Q: Which surface of the target does this minibinder cover? The target is mitochondrial glutaredoxin-2, and the binder has 93 residues.

Target sequence: MGNSVSTVGLSNDTAANQIQEIISDNCVVIFSKTTCPYCNMAKKLFEDMNINYTAVELDINTNGSQFQDILEQMTGGRTVPRVFVNGTFVGGATDTKRLHEEGKLLPLVHQCQVKGKTQTAM

Starting binder: SFKALAERDAASMNLNELAQLILKLIRYLKVRDGDEVFYRDAREMLMAKYNDPSLSLDEKRFEAEFILEYLVEQVGSEEEVRRIYNEVKAENQ

Co-folded model of the target and the binder:
Amino acid sequence: MGNSVSTVGLSNDTAANQIQEIISDNCVVIFSKTTCPYCNMAKKLFEDMNINYTAVELDINTNGSQFQDILEQMTGGRTVPRVFVNGTFVGGATDTKRLHEEGKLLPLVHQCQVKGKTQTAM
Amino acid sequence: SFKALAERDAASMNLNELAQLILKLIRYLKVRDGDEVFYRDAREMLMAKYNDPSLSLDEKRFEAEFILEYLVEQVGSEEEVRRIYNEVKAENQ
Repeated sequence: MGNSVSTVGLSNDTAANQIQEIISDNCVVIFSKTTCPYCNMAKKLFEDMNINYTAVELDINTNGSQFQDILEQMTGGRTVPRVFVNGTFVGGATDTKRLHEEGKLLPLVHQCQVKGKTQTAM
Repeated sequence: SFKALAERDAASMNLNELAQLILKLIRYLKVRDGDEVFYRDAREMLMAKYNDPSLSLDEKRFEAEFILEYLVEQVGSEEEVRRIYNEVKAENQ
């Protein structure tokens, strides 16, 4: 039985696997849109703490809308940003800011910072 | 940073005054940068939170302060931010 992805686009299973790989392989991941003010606010929060992050820009990614659909299933919301730390969804921009203000964000990042994750635009 | 200014100037603002300040900063940036998409989206973000009945006043203030912190950094001039702050206070006396 042949098993191949023969289309230009990604199957939902392949796209979901890509999202899981990104989240697993990178300490801080922000699913984002380049023109989104809250996305920029979340990025600036990490930048001000000198924390590297991986941004996945859904507005310029070929499969961005498909990724948003899958992220909605995973997180309960389709809005950006969707912020993940150490493979765990922490929320949108305001949720992340609240964790920071409560002194809870840095301890989460330190659990995975040792692996040397780097900021990557995708 | 706006956090330092907030201890002195913005901390005395109620939520309505904070919203007015945010809108004036958005307009300032729109004029300076010519970015209609930014102005529309930033204004929509503010109004969505301001009108969200599930948020307490404290939660709405947290949202407003977070947006304000970002906008102050985008303006990049404490003098311009203070001028606009004074405009809001004068208009609400």

A: It covers a mostly helical surface, with target Pro37, Tyr38, Met41 and Lys44 in one stretch and Thr94, Lys97, Arg98 and Glu101 in another. Binder helix 3 lies against the first stretch, and helix 4 spans both. Every structure and binding effect here is computed rather than measured.

Q: Tell me plainly whether F38L in the binder helps or harms binding.

A: It harms predicted binding, so the start remains the reference, the best design so far. On helix 3, both Phe38 and leucine rest against target Pro37. The broad aromatic ring may simply cover proline better.

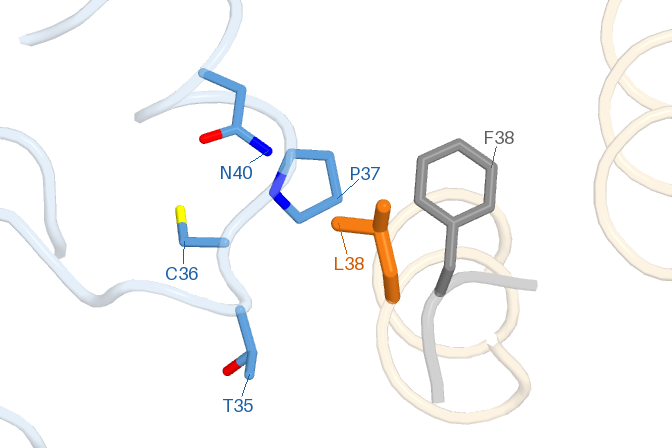
F38L near target Thr35, Cys36, Pro37 and Asn40, with the old side chain gray, the new one orange and target residues blue. The close-ups each come from a single predicted structure, whose polar contacts are dashed; the discussion ignores those that don't recur across predictions.

Q: Does E73I improve binding, or is it a liability?

A: It's predicted to be a severe liability. Glu73 on helix 4 lies against target Lys44, while the isoleucine variant cannot be placed reliably. Losing an acid beside that lysine is a plausible cause.

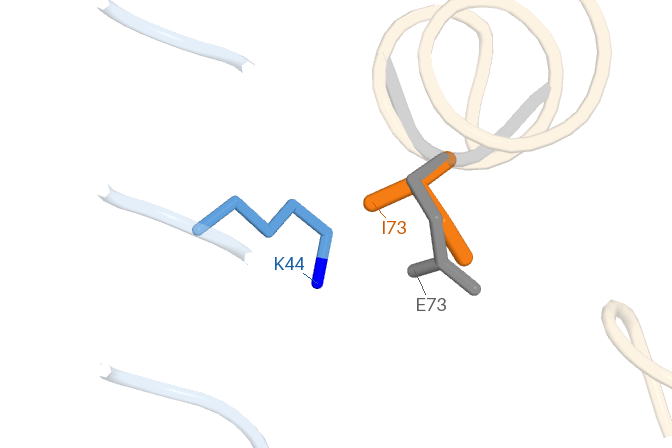
E73I laid onto the reference pose, beside target Lys44.

Q: If we introduce F38E with M45V, should we expect improvement?

A: No, expect a steep decline. Glu38 only grazes target Pro37, and Val45, also on helix 3, keeps methionine's contact with target Tyr38 but misses Pro37. The binder shifts, and its Glu63 loses a hydrogen bond to Tyr38. Neither replacement can be blamed alone.

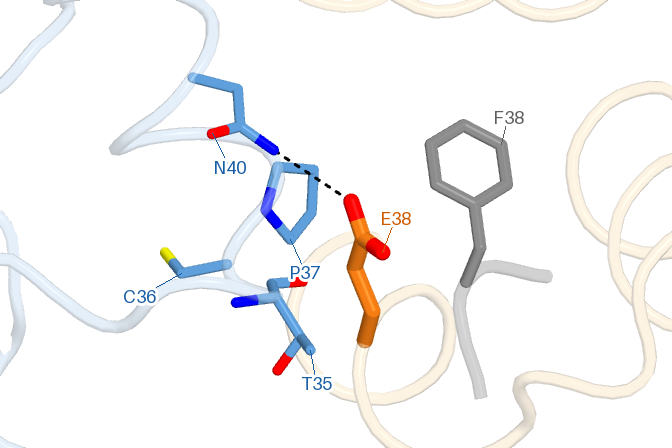
F38E with target Thr35, Cys36, Pro37 and Asn40.

Q: Would ordering K3M give me a better binder?

A: No, an equivalent one, by prediction. Neither lysine nor methionine at this helix 1 position touches the target steadily in this round. Binder Ile67 loses contact with target Tyr38 at no apparent cost.

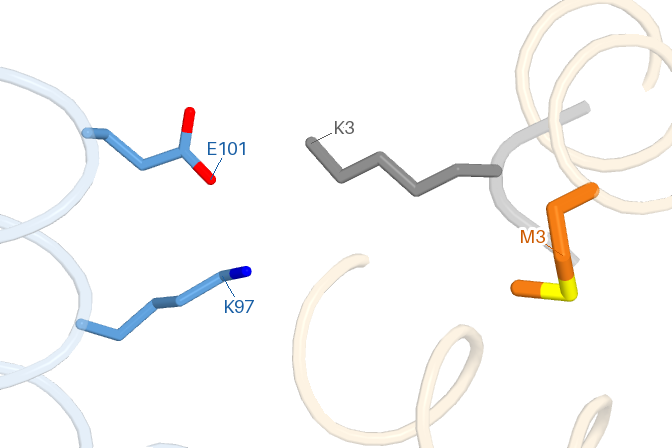
K3M with target Lys97 and Glu101.

Q: Characterise the binding outcome of E63D.

A: Predicted binding improves, and this becomes the reference. On helix 4, both acids hydrogen-bond to target Tyr38 and Thr94, but aspartate nestles against Tyr38 where glutamate leans on Thr94. The shorter side chain may hold the same bonds with less flexibility to give up.

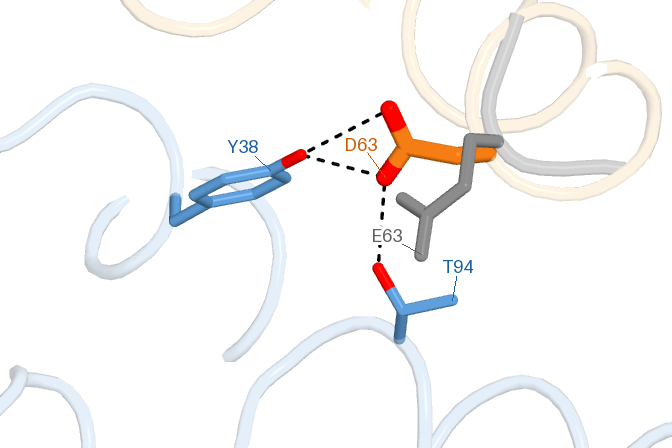
E63D with target Tyr38 and Thr94.

Q: Is this binder improved by K49H?

A: It appears not; modelled binding worsens sharply. In the reference, Lys49 on helix 3 hydrogen-bonds to target Tyr38. Histidine finds no lasting partner, and binder Asp63 also loses its hold on Tyr38. That wider disturbance may matter more than the missing lysine.

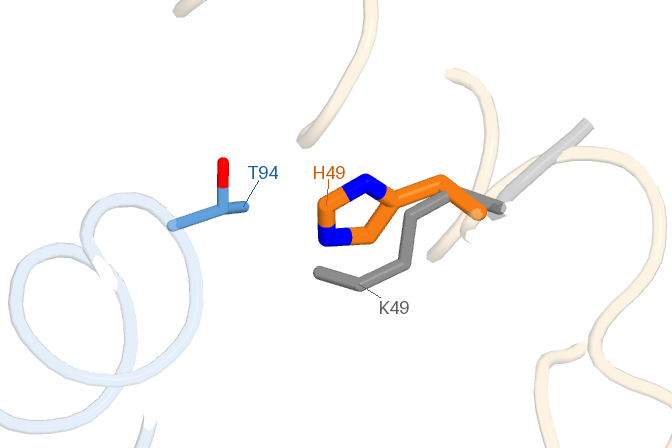
K49H near target Thr94, with the old binder laid onto the new pose.

Q: Do F66E and Y70V together help or harm?

A: They harm predicted binding greatly, leaving no dependable pose. On helix 4, Phe66 covers target Met41, Ala93, Thr94 and Lys97, while Tyr70 covers Asn40, Met41 and Lys44. An acid and a small valine probably strip the nonpolar cover from Met41, though their effects aren't separated.

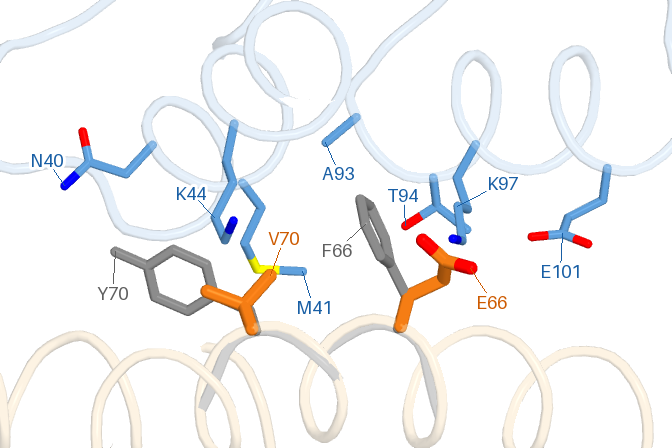
F66E and Y70V laid onto the reference pose, with target residues including Met41, Lys44, Thr94 and Lys97.

Q: Is F38V an improvement or a liability?

A: A liability, the predictions say. Phe38 meets target Pro37 and Asn40 in this reference, whereas valine just brushes Pro37 and is probably too short. Added contacts from binder Met45 and Lys49 don't compensate.

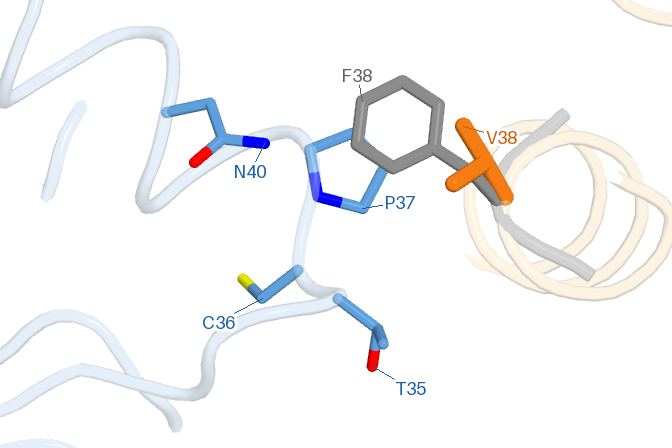
F38V with target Thr35, Cys36, Pro37 and Asn40.

Q: Should we expect F38N to improve the binder?

A: No, expect a large decline. Asparagine sits against target Thr35 instead of Pro37 and Asn40, and binder Asp41 and Met45 also come away from Pro37. A small polar amide seems a poor partner for proline's nonpolar ring.

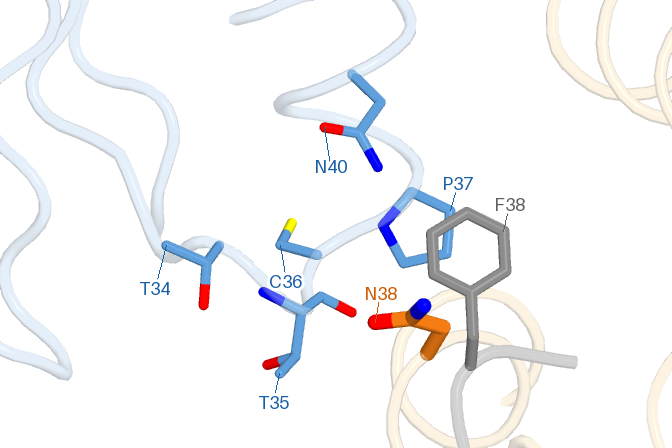
F38N with target Thr34, Thr35, Cys36, Pro37 and Asn40.

Q: Would ordering E7R give me a better binder than I have now?

A: Yes, a better one is predicted, and E7R joins E63D in the reference. Glu7 on helix 1 has no stable target contact. Arginine forms a salt bridge with target Glu101, which may outweigh its closeness to the target's positive Lys97.

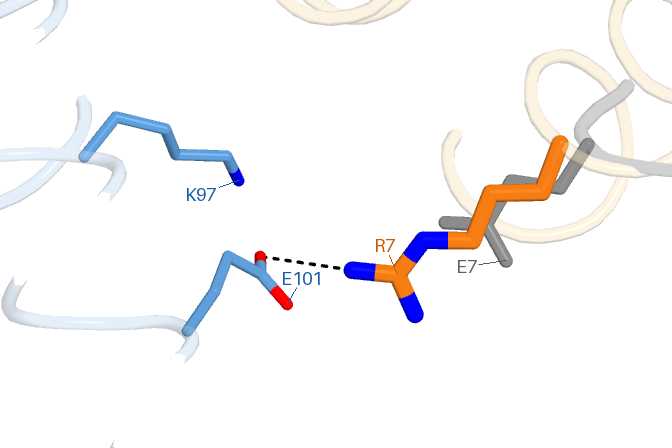
E7R with target Lys97 and Glu101.

Q: Characterise the outcome of F38E with I67L.

A: Computed binding is impaired. Glu38 still contacts target Pro37, but puts charge where a ring was. On helix 4, Leu67 keeps isoleucine's contact with target Met41 and loses Tyr38. Either change could contribute.

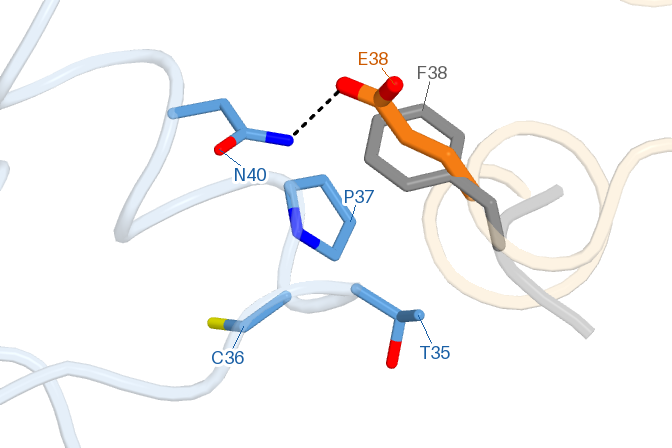
F38E beside target Thr35, Cys36, Pro37 and Asn40.

Q: Is the binder improved by E59R?

A: It appears not; predicted binding worsens. Glu59 on helix 4 skims target Arg98. Arginine gains a salt bridge to target Asp95 but presses against Arg98, so repulsion may outweigh the gain.

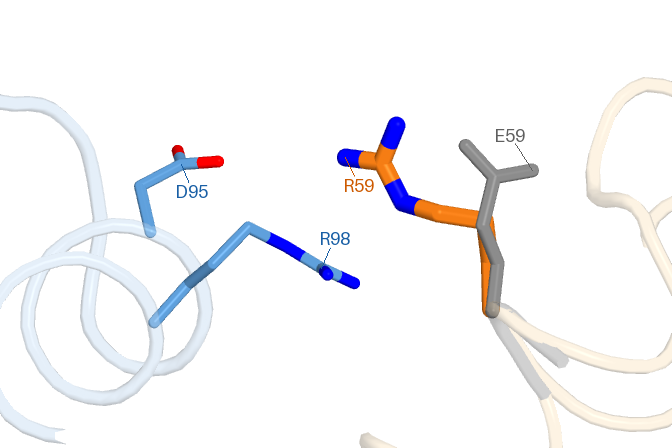
E59R with target Asp95 and Arg98.

Q: Tell me plainly whether Q74Y helps or harms.

A: It harms modelled binding badly. Gln74 on helix 4 lightly touches target Lys44, and tyrosine makes no persistent contact. So small a change in contacts doesn't explain so large a drop.

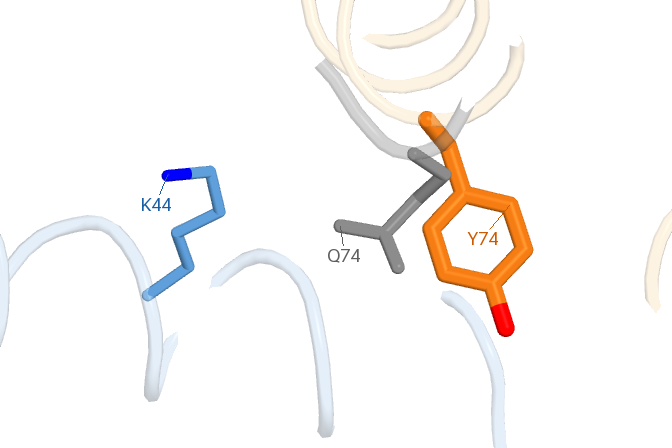
Q74Y with target Lys44.

Q: Does D41N with L46F improve binding, or is the pair a liability?

A: It improves predicted binding, and both helix 3 replacements enter the reference. Asp41 rests on target Pro37, whereas Asn41 hydrogen-bonds to the backbone of target Thr35; an amide can donate a bond that a carboxylate cannot. Phe46 grazes target Tyr38, where Leu46 has no regular contact.

Binder Val37 and Phe38 also gain contacts on the target's Thr35 loop, while Met45 leaves Pro37 and Arg7 loses both its salt bridge and its approach to Lys97. A closer fit to the loop may explain the gain, but neither replacement is tested alone.

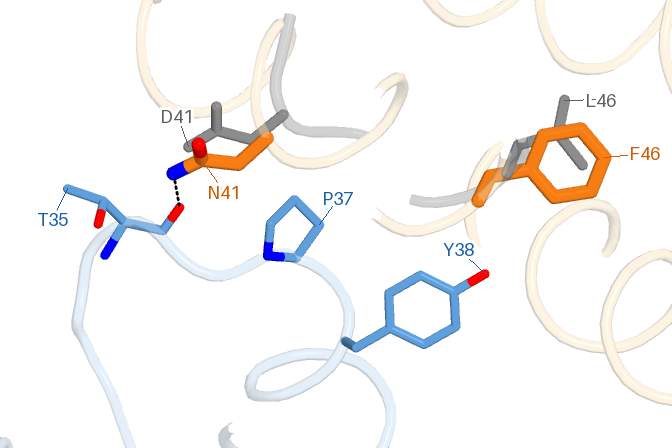
D41N and L46F with target Thr35, Pro37 and Tyr38.

Q: If we introduce K49L and F66Y, should we expect improvement?

A: No, expect a heavy decline. Lys49 now hydrogen-bonds to target Thr94; leucine loses that and scarcely reaches Tyr38. Tyr66 keeps the phenylalanine's contacts and adds a hydrogen bond to the backbone of target Met41, yet binder Asp63 loses its bond to Tyr38 and Phe62 leaves Thr94. The pair may unsettle its neighbours.

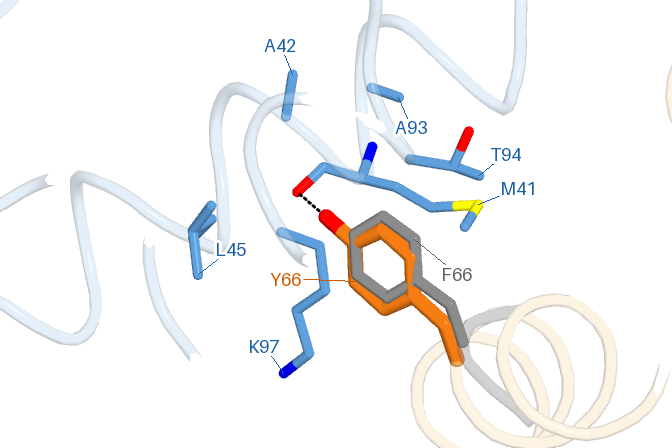
F66Y with target residues including Met41, Ala93, Thr94 and Lys97.

Q: Would ordering K49T give me a better binder?

A: No, an equivalent one is expected, so the reference stands. Threonine gives up the bond to target Thr94 and makes no steady contact, suggesting that bond is dispensable. This casts suspicion on F66Y in the previous round, though leucine might behave differently from threonine.

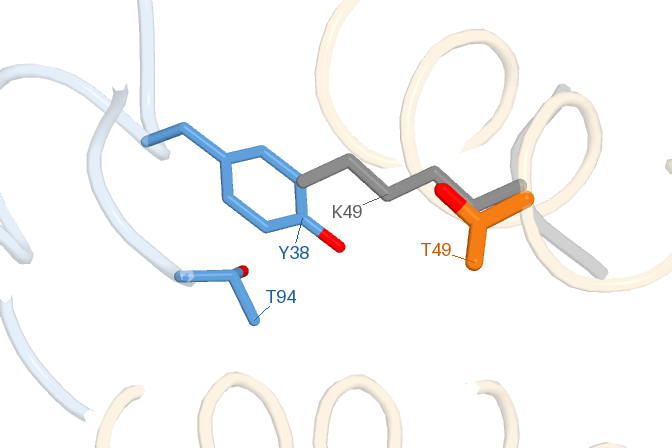
K49T with target Tyr38 and Thr94.

Q: Characterise the binding outcome of K3R.

A: Predicted binding is essentially unchanged, and Lys3 stays. In this reference it forms a salt bridge with target Asp48, which arginine preserves while nearing target Lys44. Binder Asp58 gains a bridge to target Arg98, but Arg7 approaches target Lys97, so attractions and repulsions may cancel.

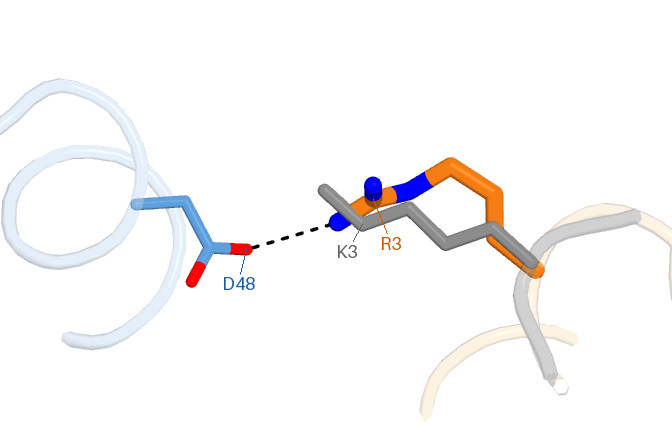
K3R with target Asp48.

Q: Which design ranks best overall?

A: The one carrying E7R, D41N, L46F and E63D. It is predicted to bind far better than the start, with a confidently modelled interface.

Its sequence: SFKALARRDAASMNLNELAQLILKLIRYLKVRDGDEVFYRNAREMFMAKYNDPSLSLDEKRFDAEFILEYLVEQVGSEEEVRRIYNEVKAENQ

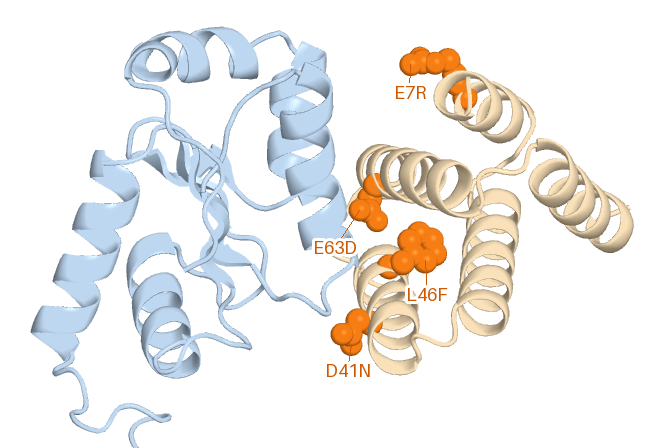
The whole final complex, with the target pale blue, the binder pale orange and side chains that differ from the start as orange spheres.

Q: What does this target want from a binder?

A: The predictions favor a nonpolar centre: binder Phe38 over target Pro37, Phe66, Ile67 and Tyr70 around target Met41, and Phe62 along the helix bearing target Lys97. Evidence is most direct for Phe38, since positions 66, 67 and 70 change only in paired replacements and 62 never changes.

They also favor a short acid at binder position 63, bonding to target Tyr38 and Thr94, and Asn41 together with Phe46 on helix 3. Around the edge, binder Lys3, Glu69 and Glu73 pair with target Asp48, Lys97 and Lys44. Arginine is favored at position 7, although its salt bridge doesn't persist.

They disfavor smaller or polar residues at binder position 38, isoleucine at 73, tyrosine at 74, arginine at 59 beside target Arg98, and removing both rings at 66 and 70. Position 49 tolerates threonine but not histidine, and K49L with F66Y fares poorly despite its new hydrogen bond.